Nanobody variants against the molybdopterin synthase sulfur carrier subunit

The target was the molybdopterin synthase sulfur carrier subunit from Thripinae: MPDAVELPPPQQQQQEEGGRLVAEAGEGAGAGAVSLRVLLFAGARELAGTAEGVLTGVPARTDAAHLLGRVTEAFSLGAMAGSFILALNHDYVMPGDRVRVRDGDELAVIPPLSGG

The starting nanobody, numbered sequentially along its chain, was: QVQLQESGGGLVQAGGSLRLSCAASGRTSSIETMGWFRQAPGKEREFVATIRWRGGKTYYTDSVKGRFTISRDNAKNTVYLQMNSLKPDDTAVYYCAAADVIITGVFLEEDFDYWGQGTQVTVSS

Co-folded model of the target and the binder:
């Protein structure tokens, strides 16, 4: 069940950071580090208190287990750790998968019972 | 540390078929994605097709959908590109590519770690 937390651009950090986009050209971010758009659904949205966020400082080459840990910590998802699935740019990724990520990629946090 | 060897290119008349092969050797256990790009004279190298190492999920550029089929032989670390209904516009050097990571969304030349030397496909009108 998705939370009532609106996907308003709306957590108050909804302003896109123009500087963030400029920084992806190598300014202010570490070499090879990128930022991902995070979308949270159902129980994950409820637990996080937001439908959307940004995960910064992500290595351009990483694995789904690292992404899982980062998202869990950044959005306070500890209560459901290990029970959600990630999708990167609409493709499911599993914890053992190695992945390439780019600035602006979309990482969806999907609870395992999201459709009953 | 991965070497890719293409084969199967050649000259074929429009409407004909060719099958390209790409054998991977070396430290192939790290490969997560394999696929094909092509480059016509004077043009940028463009994505053609890719297949995910695990699960076999495939992706194609729009201009080849329905005509080209990518497949793989897990045991031989080999991918194939079956090209049917070839058109003169398919004339290009075809490059096999592989990456140690799953690639999602769009498939850019920069996302791939290993490249073959290319094989020429020429489609006469």
């Amino acid at each position: 069940m998705p939370d009532a937390v609106e996907l308003p651009p709306p957590q108050q950090q909804q302003q896109e950071e123009g500087g963030r986009l400029v920084a992806e050209a190598g300014e202010g971010a570490g070499a090879g580090a990128v930022s991902l758009r995070v979308l949270l659904f159902a129980g994950a949205r409820e637990l996080a208190g937001t439908a959307e966020g940004v995960l910064t400082g992500v290595p351009a080459r990483t694995d789904a287990a690292h992404l899982l840990g980062r998202v869990t910590e950044a959005f306070s998802l500890g209560a459901m750790a290990g029970s959600f699935i990630l999708a990167l740019n609409h493709d499911y990724v599993m914890p053992g998968d190695r992945v390439r990520v780019r600035d602006g990629d979309e990482l969806a946090v999907i609870p395992p019972l999201s459709g009953g | 540390q991965v070497q890719l060897q293409e084969s199967g290119g050649g000259l074929v008349q429009a409407g004909g078929s060719l099958r390209l092969s790409c054998a991977a050797s070396g430290r192939t256990s790290s490969i997560e994605t394999m696929g094909w790009f092509r480059q016509a004279p004077g043009k940028e190298r463009e994505f053609v097709a890719t297949i995910r190492w695990r699960g076999g999920k495939t992706y194609y550029t729009d201009s080849v959908k329905g005509r080209f089929t990518i497949s793989r032989d897990n045991a031989k670390n080999t991918v194939y590109l079956q090209m049917n209904s070839l058109k003169p516009d398919d004339t290009a050097v075809y490059y096999c590519a592989a990456a140690d990571v799953i690639i999602t969304g769009v498939f850019l030349e920069e996302d791939f770690d290993y490249w073959g030397q290319g094989t020429q496909v020429t489609v006469s009108s």

Every structure and binding outcome here came from computation rather than experiment.

1. We begin in the binder's CDR3, with V to L at position 101, where the valine rested against target R61, R98, V99 and R100. The variant was expected to be a weaker binder, so the starting design remained the parent sequence. Leucine reached the same four residues, which suggests that the difference lay in how well the side chain fitted.

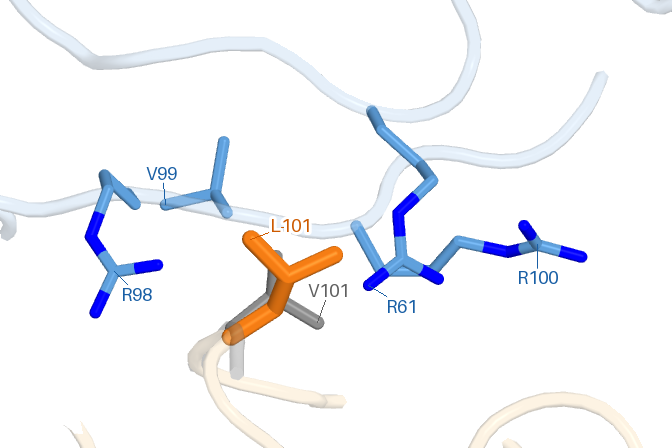
V to L at position 101 beside target R61, R98, V99 and R100, with the old side chain gray, the new one orange and target residues blue. Only one of the repeated predictions is pictured each time, with dashes for its possible hydrogen bonds; the text follows the consensus of the predictions, so the two can differ.

2. Next door came I to V at position 102. The isoleucine lay against target D97 and made backbone hydrogen bonds with target R98 and R100. Predicted to be a stronger binder, this variant became the parent sequence. Valine kept those contacts and added target V99, while binder R52 switched its salt bridge from target D91 to D97. The smaller side chain may have seated the paired backbones more comfortably.

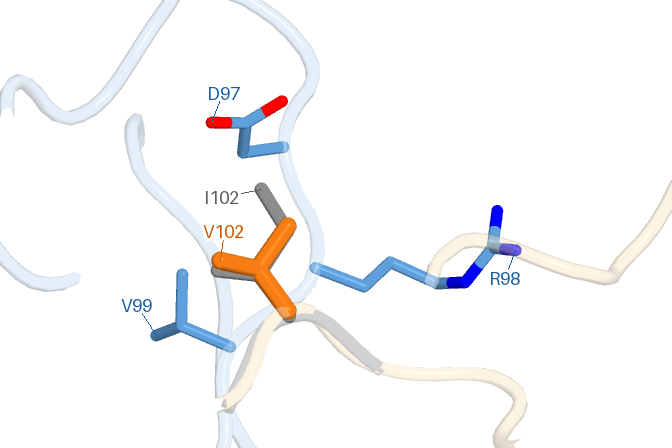
I to V at position 102 near target D97, R98 and V99, with the old binder laid onto the new pose.

3. This variant combined S to G at position 29 with L to S at 108. The CDR1 serine only grazed target R98, whereas the leucine leaned on target R102. A weaker binder was expected, and neither mutation was kept. G29 remained peripheral, and S108 scarcely reached the arginine. Lost packing is a plausible cause, though the two effects could not be separated.

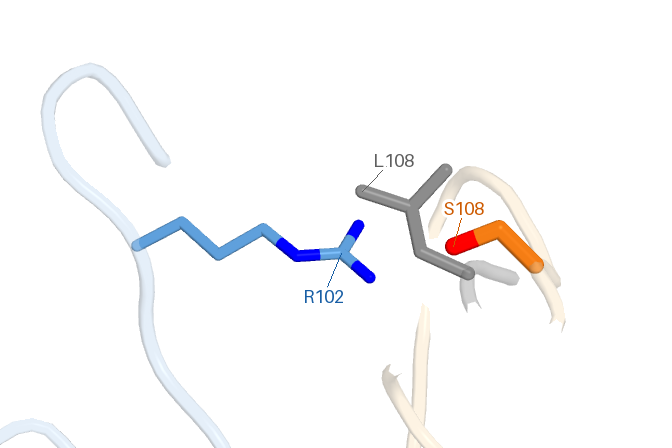
L to S at position 108 beside target R102.

4. Now consider E to F at position 32 in CDR1. The glutamate formed a salt bridge with target R98 but also sat near the like charge of target D97. The variant was expected to be about as strong a binder as the parent sequence, which stayed in place. Phenylalanine lay against both residues, so new packing and relief from repulsion may have offset the lost bridge.

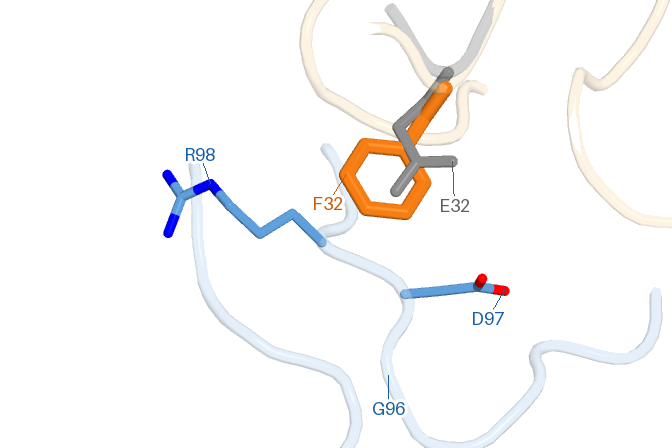
E to F at position 32 near target G96, D97 and R98.

5. E to F at position 32 returned, with G to T at 55 and K to R at 57 in CDR2. E32 lay by target D97 and R98, G55 had no lasting contact, and K57 formed a salt bridge with target D91. Together they gave what was expected to be a stronger binder, and all three entered the parent sequence. F32 packed as in the previous variant, T55 reached target M94, and R57 added packing to its bridge with target D91. Since F32 alone had made little difference, one or both CDR2 mutations probably contributed.

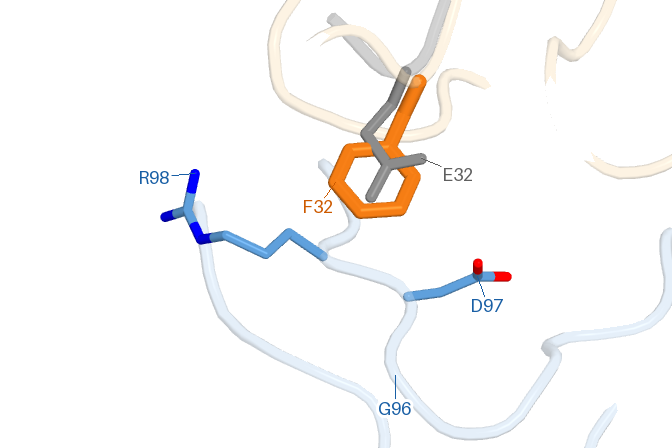
E to F at position 32, shown with target G96, D97 and R98.

6. Then came F to Y at position 32, R to I at 54 and V to I at 102. Binder F32 covered target D97 and R98, binder R54 engaged target D97 and the P95 backbone, and binder V102 touched target D97 and V99. The variant was expected to be a much weaker binder and was dropped. Its pose moved, and although Y32 hydrogen-bonded to the target's G96 backbone, I54 lost contact. Removing a positive charge beside an aspartate probably hurt, but any of the three could have contributed.

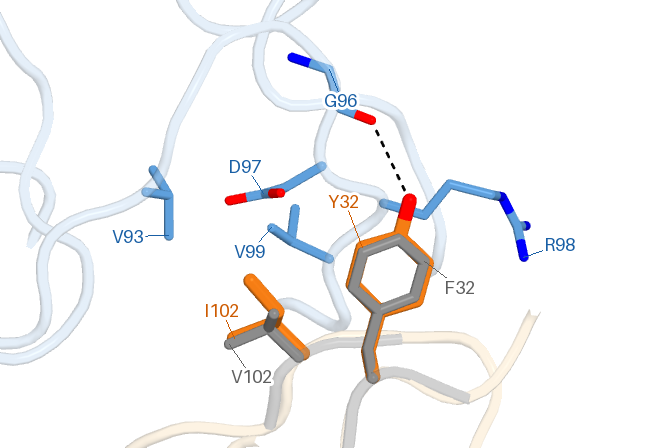
V to I at position 102 and F to Y at 32 near target G96, D97, R98 and V99, with the old binder laid onto the new pose.

7. In CDR3, D to E at position 100 was paired with F to V at 107. The aspartate had a salt bridge to target R61 and a backbone hydrogen bond to target R98; the phenylalanine had no steady partner. The pair was expected to make a stronger binder and joined the parent sequence. Yet E100 merely brushed target R98, and V107 made no lasting contact. Binder T104 gained packing on target N89, but the contacts offered no clear explanation.

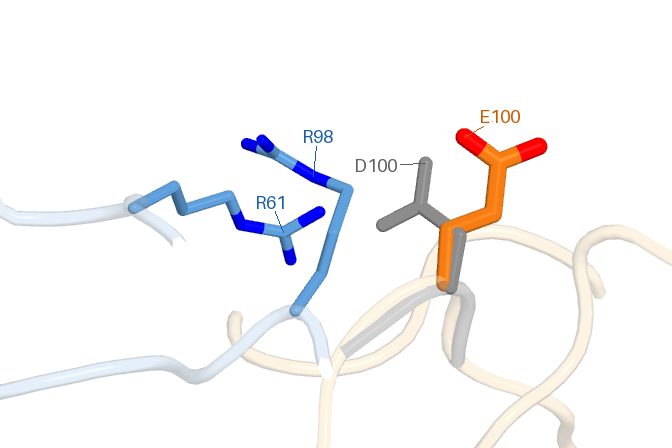
D to E at position 100 near target R61 and R98.

8. The next mutations were I to F at position 103, D to L at 111 and F to Y at 112. Binder I103 and F112 lightly touched target R100 and R61, respectively. Binder D111 had a salt bridge with target R100 and a backbone hydrogen bond to target R61. A far weaker binder was expected, and the parent sequence stood. The variant could not be placed reliably on the target, so its contacts could not be read.

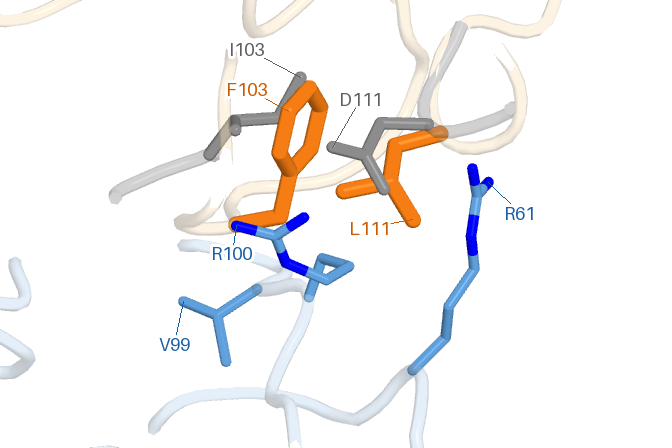
D to L at position 111 and I to F at 103 near target R61, V99 and R100, with the variant laid onto the earlier design's pose.

9. Here we had F to S at position 32, E to T at 110 and D to N at 113. The phenylalanine covered target G96, D97 and R98, the glutamate skimmed target R61, and the aspartate formed a salt bridge with that arginine. This set, expected to be a much weaker binder, was discarded. S32 and N113 lost contact, while T110 made a backbone hydrogen bond to target R61. Giving up a ring and two negative charges together probably cost too much.

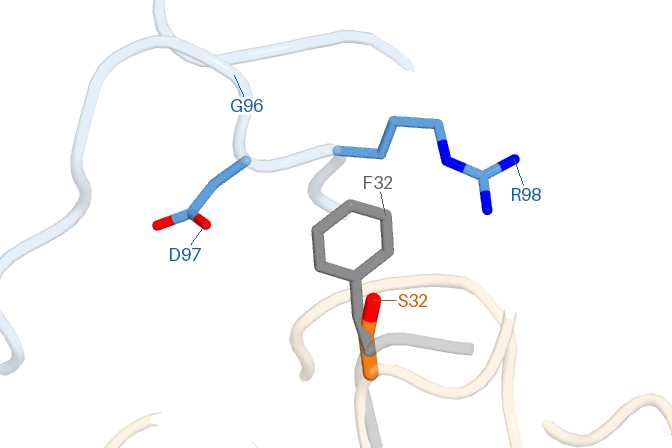
F to S at position 32 near target G96, D97 and R98.

10. V to G at position 102 came with T to E at 104. The valine sat against target D97 and V99, while the threonine hydrogen-bonded to target N89 and touched D91. The expectation was a far weaker binder, so neither was adopted. Glycine preserved the backbone pairing but lost the packing, and E104 brought a negative charge close to target D91. Either could explain the decline.

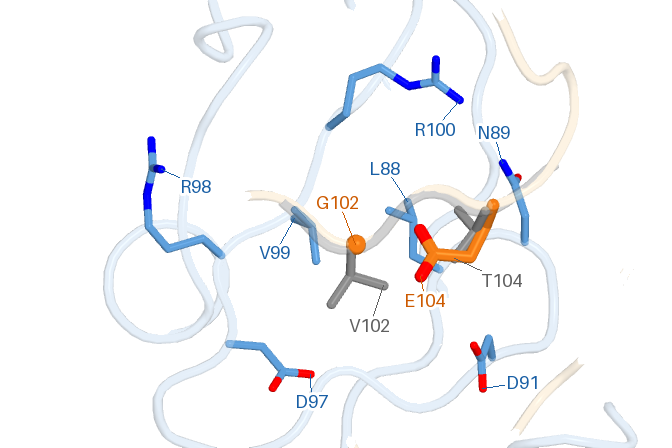
T to E at position 104 and V to G at 102 near target N89, D91, D97 and V99.

11. I to F at position 103 was then tested alone, replacing a side chain that hardly touched target R100. It was expected to yield a much weaker binder and was set aside. The ring did pack against that arginine, but binder T104 lost its packing on target N89. Perhaps the extra bulk disturbed the loop.

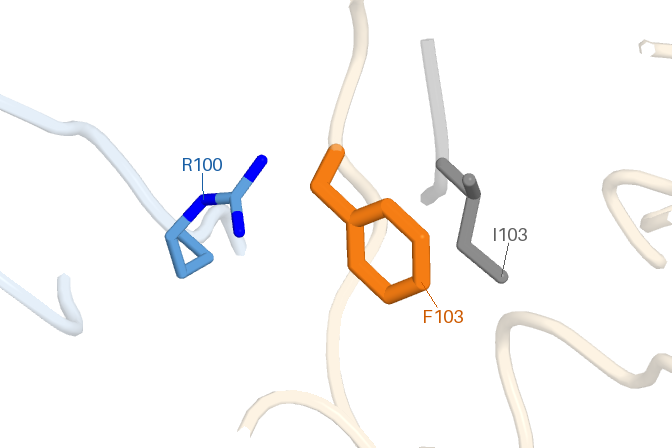
I to F at position 103 beside target R100.

12. Another variant carried F to N at position 32, L to Y at 108 and D to Q at 111. The original residues contacted target G96 through R98, target R102, and target R61 and R100, respectively. It was expected to be a far weaker binder and went no further. In an altered pose, Y108 still met target R102, but N32 only grazed target R98 and Q111 lost contact. The missing ring and salt bridge were both plausible causes.

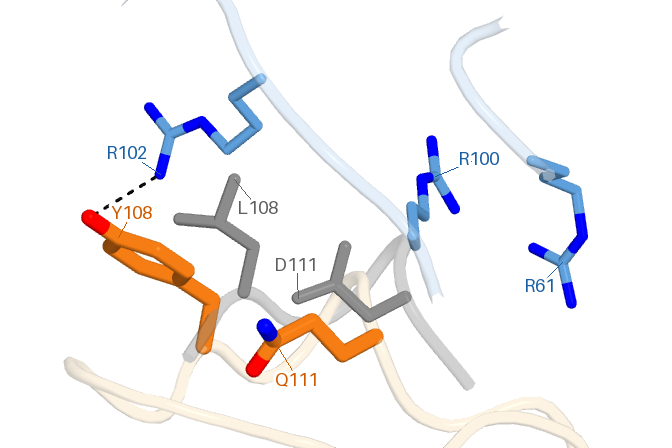
L to Y at position 108 and D to Q at 111 near target R61, R100 and R102.

13. With D to T at position 111, we can isolate the aspartate that contacted target R61 and R100. This mutation alone was expected to give a much weaker binder, and the aspartate stayed. Threonine hydrogen-bonded to target R102 instead, apparently a poor substitute for the salt bridge to target R100.

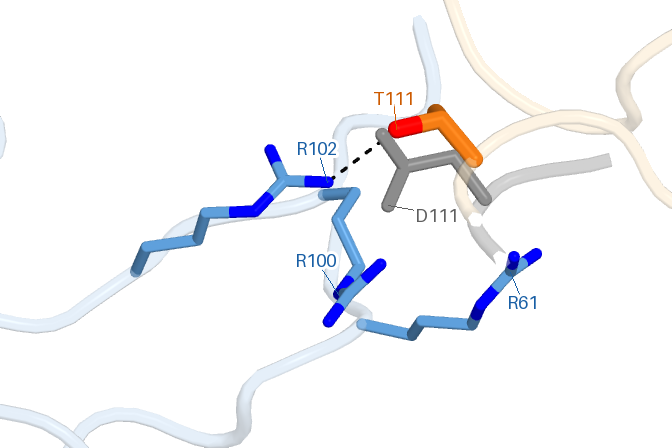
D to T at position 111 near target R61, R100 and R102.

14. D to L at position 111 put a hydrocarbon in place of that same partner of target R100. Again a far weaker binder was expected, leaving the parent sequence unchanged. Leucine packed against the arginine, and the pose moved. With polar and nonpolar replacements both faring poorly, the negative charge was probably what mattered.

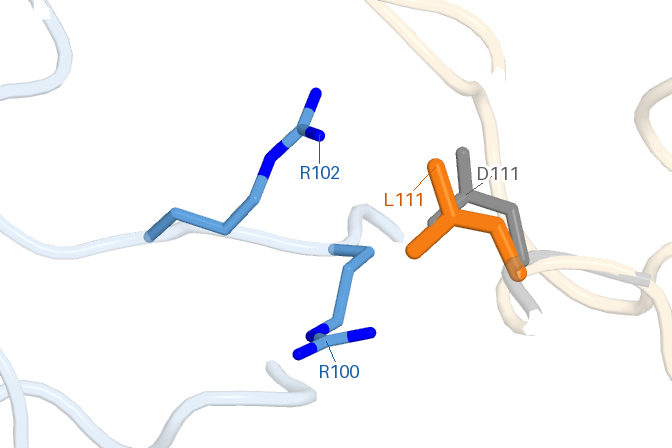
D to L at position 111 near target R100 and R102, with the old binder laid onto the new pose.

15. R to K at position 57, E to D at 100 and V to I at 102 restored three starting residues. The arginine had engaged target D91, the glutamate had brushed target R98, and the valine had touched target D97 and V99. The variant was expected to be a weaker binder and was not retained. K57 kept its salt bridge but lost packing, binder D100 regained its bridge to target R61, and binder I102 matched valine's contacts. The decline fitted the earlier preference for valine, without isolating it.

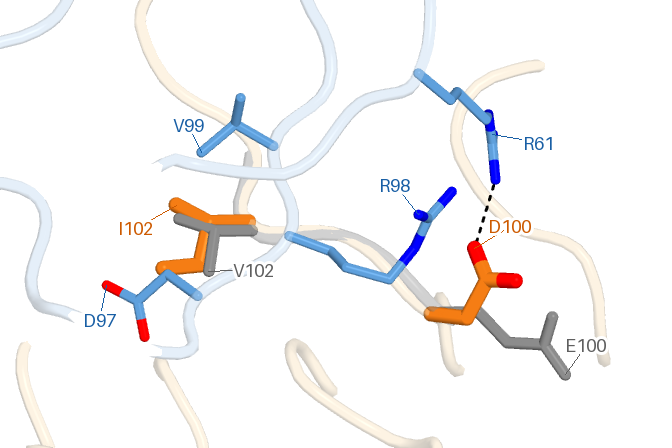
V to I at position 102 and E to D at 100 near target R61, D97, R98 and V99, with the old binder laid onto the new pose.

16. L to Y at position 108, taken alone, changed the residue resting on target R102. The expected result was a weaker binder, so leucine remained. Tyrosine kept that contact, but the pose moved, binder R52 lost its bridge to target D97, and binder V101 left target R61. The larger ring may have pushed the nanobody out of alignment.

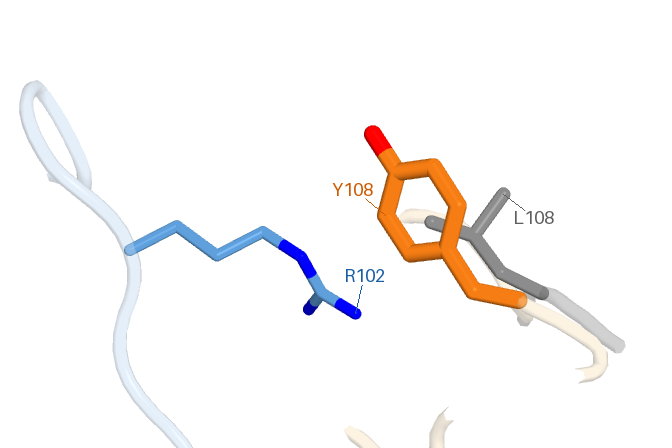
L to Y at position 108 beside target R102, with the old binder laid onto the new pose.

The best design was variant 7, which had a confidently modelled interface and was expected to be a far stronger binder than the start. It carried E to F at position 32, G to T at 55, K to R at 57, D to E at 100, I to V at 102 and F to V at 107.

Its sequence was: QVQLQESGGGLVQAGGSLRLSCAASGRTSSIFTMGWFRQAPGKEREFVATIRWRTGRTYYTDSVKGRFTISRDNAKNTVYLQMNSLKPDDTAVYYCAAAEVVITGVVLEEDFDYWGQGTQVTVSS

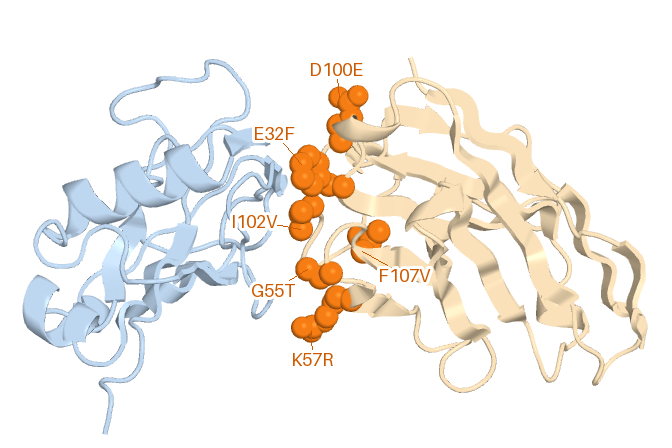
The final complex, with the target pale blue, the binder pale orange and side chains that differ from the start as orange spheres.

So what did this target want? The predictions favored a CDR3 whose backbone paired with the strand at target R98 to R100, with compact valines at binder positions 101 and 102. They also favored matched charges: binder D111 facing target R100, binder D113 facing target R61, and binder arginines at 52, 54 and 57 facing target D91 and D97. Of these, only D111 was tested alone. Around that core, binder F32 covered target G96 through R98, T55 met target M94, T104 hydrogen-bonded to target N89, and L108 rested on target R102.

The predictions argued most clearly against removing the charge at binder position 111 or placing phenylalanine at 103, and also against larger side chains at 101, 102 and 108. Small polar residues at 32, glycine at 102 and an acid at 104 looked unfavorable too, though only in combination with other mutations.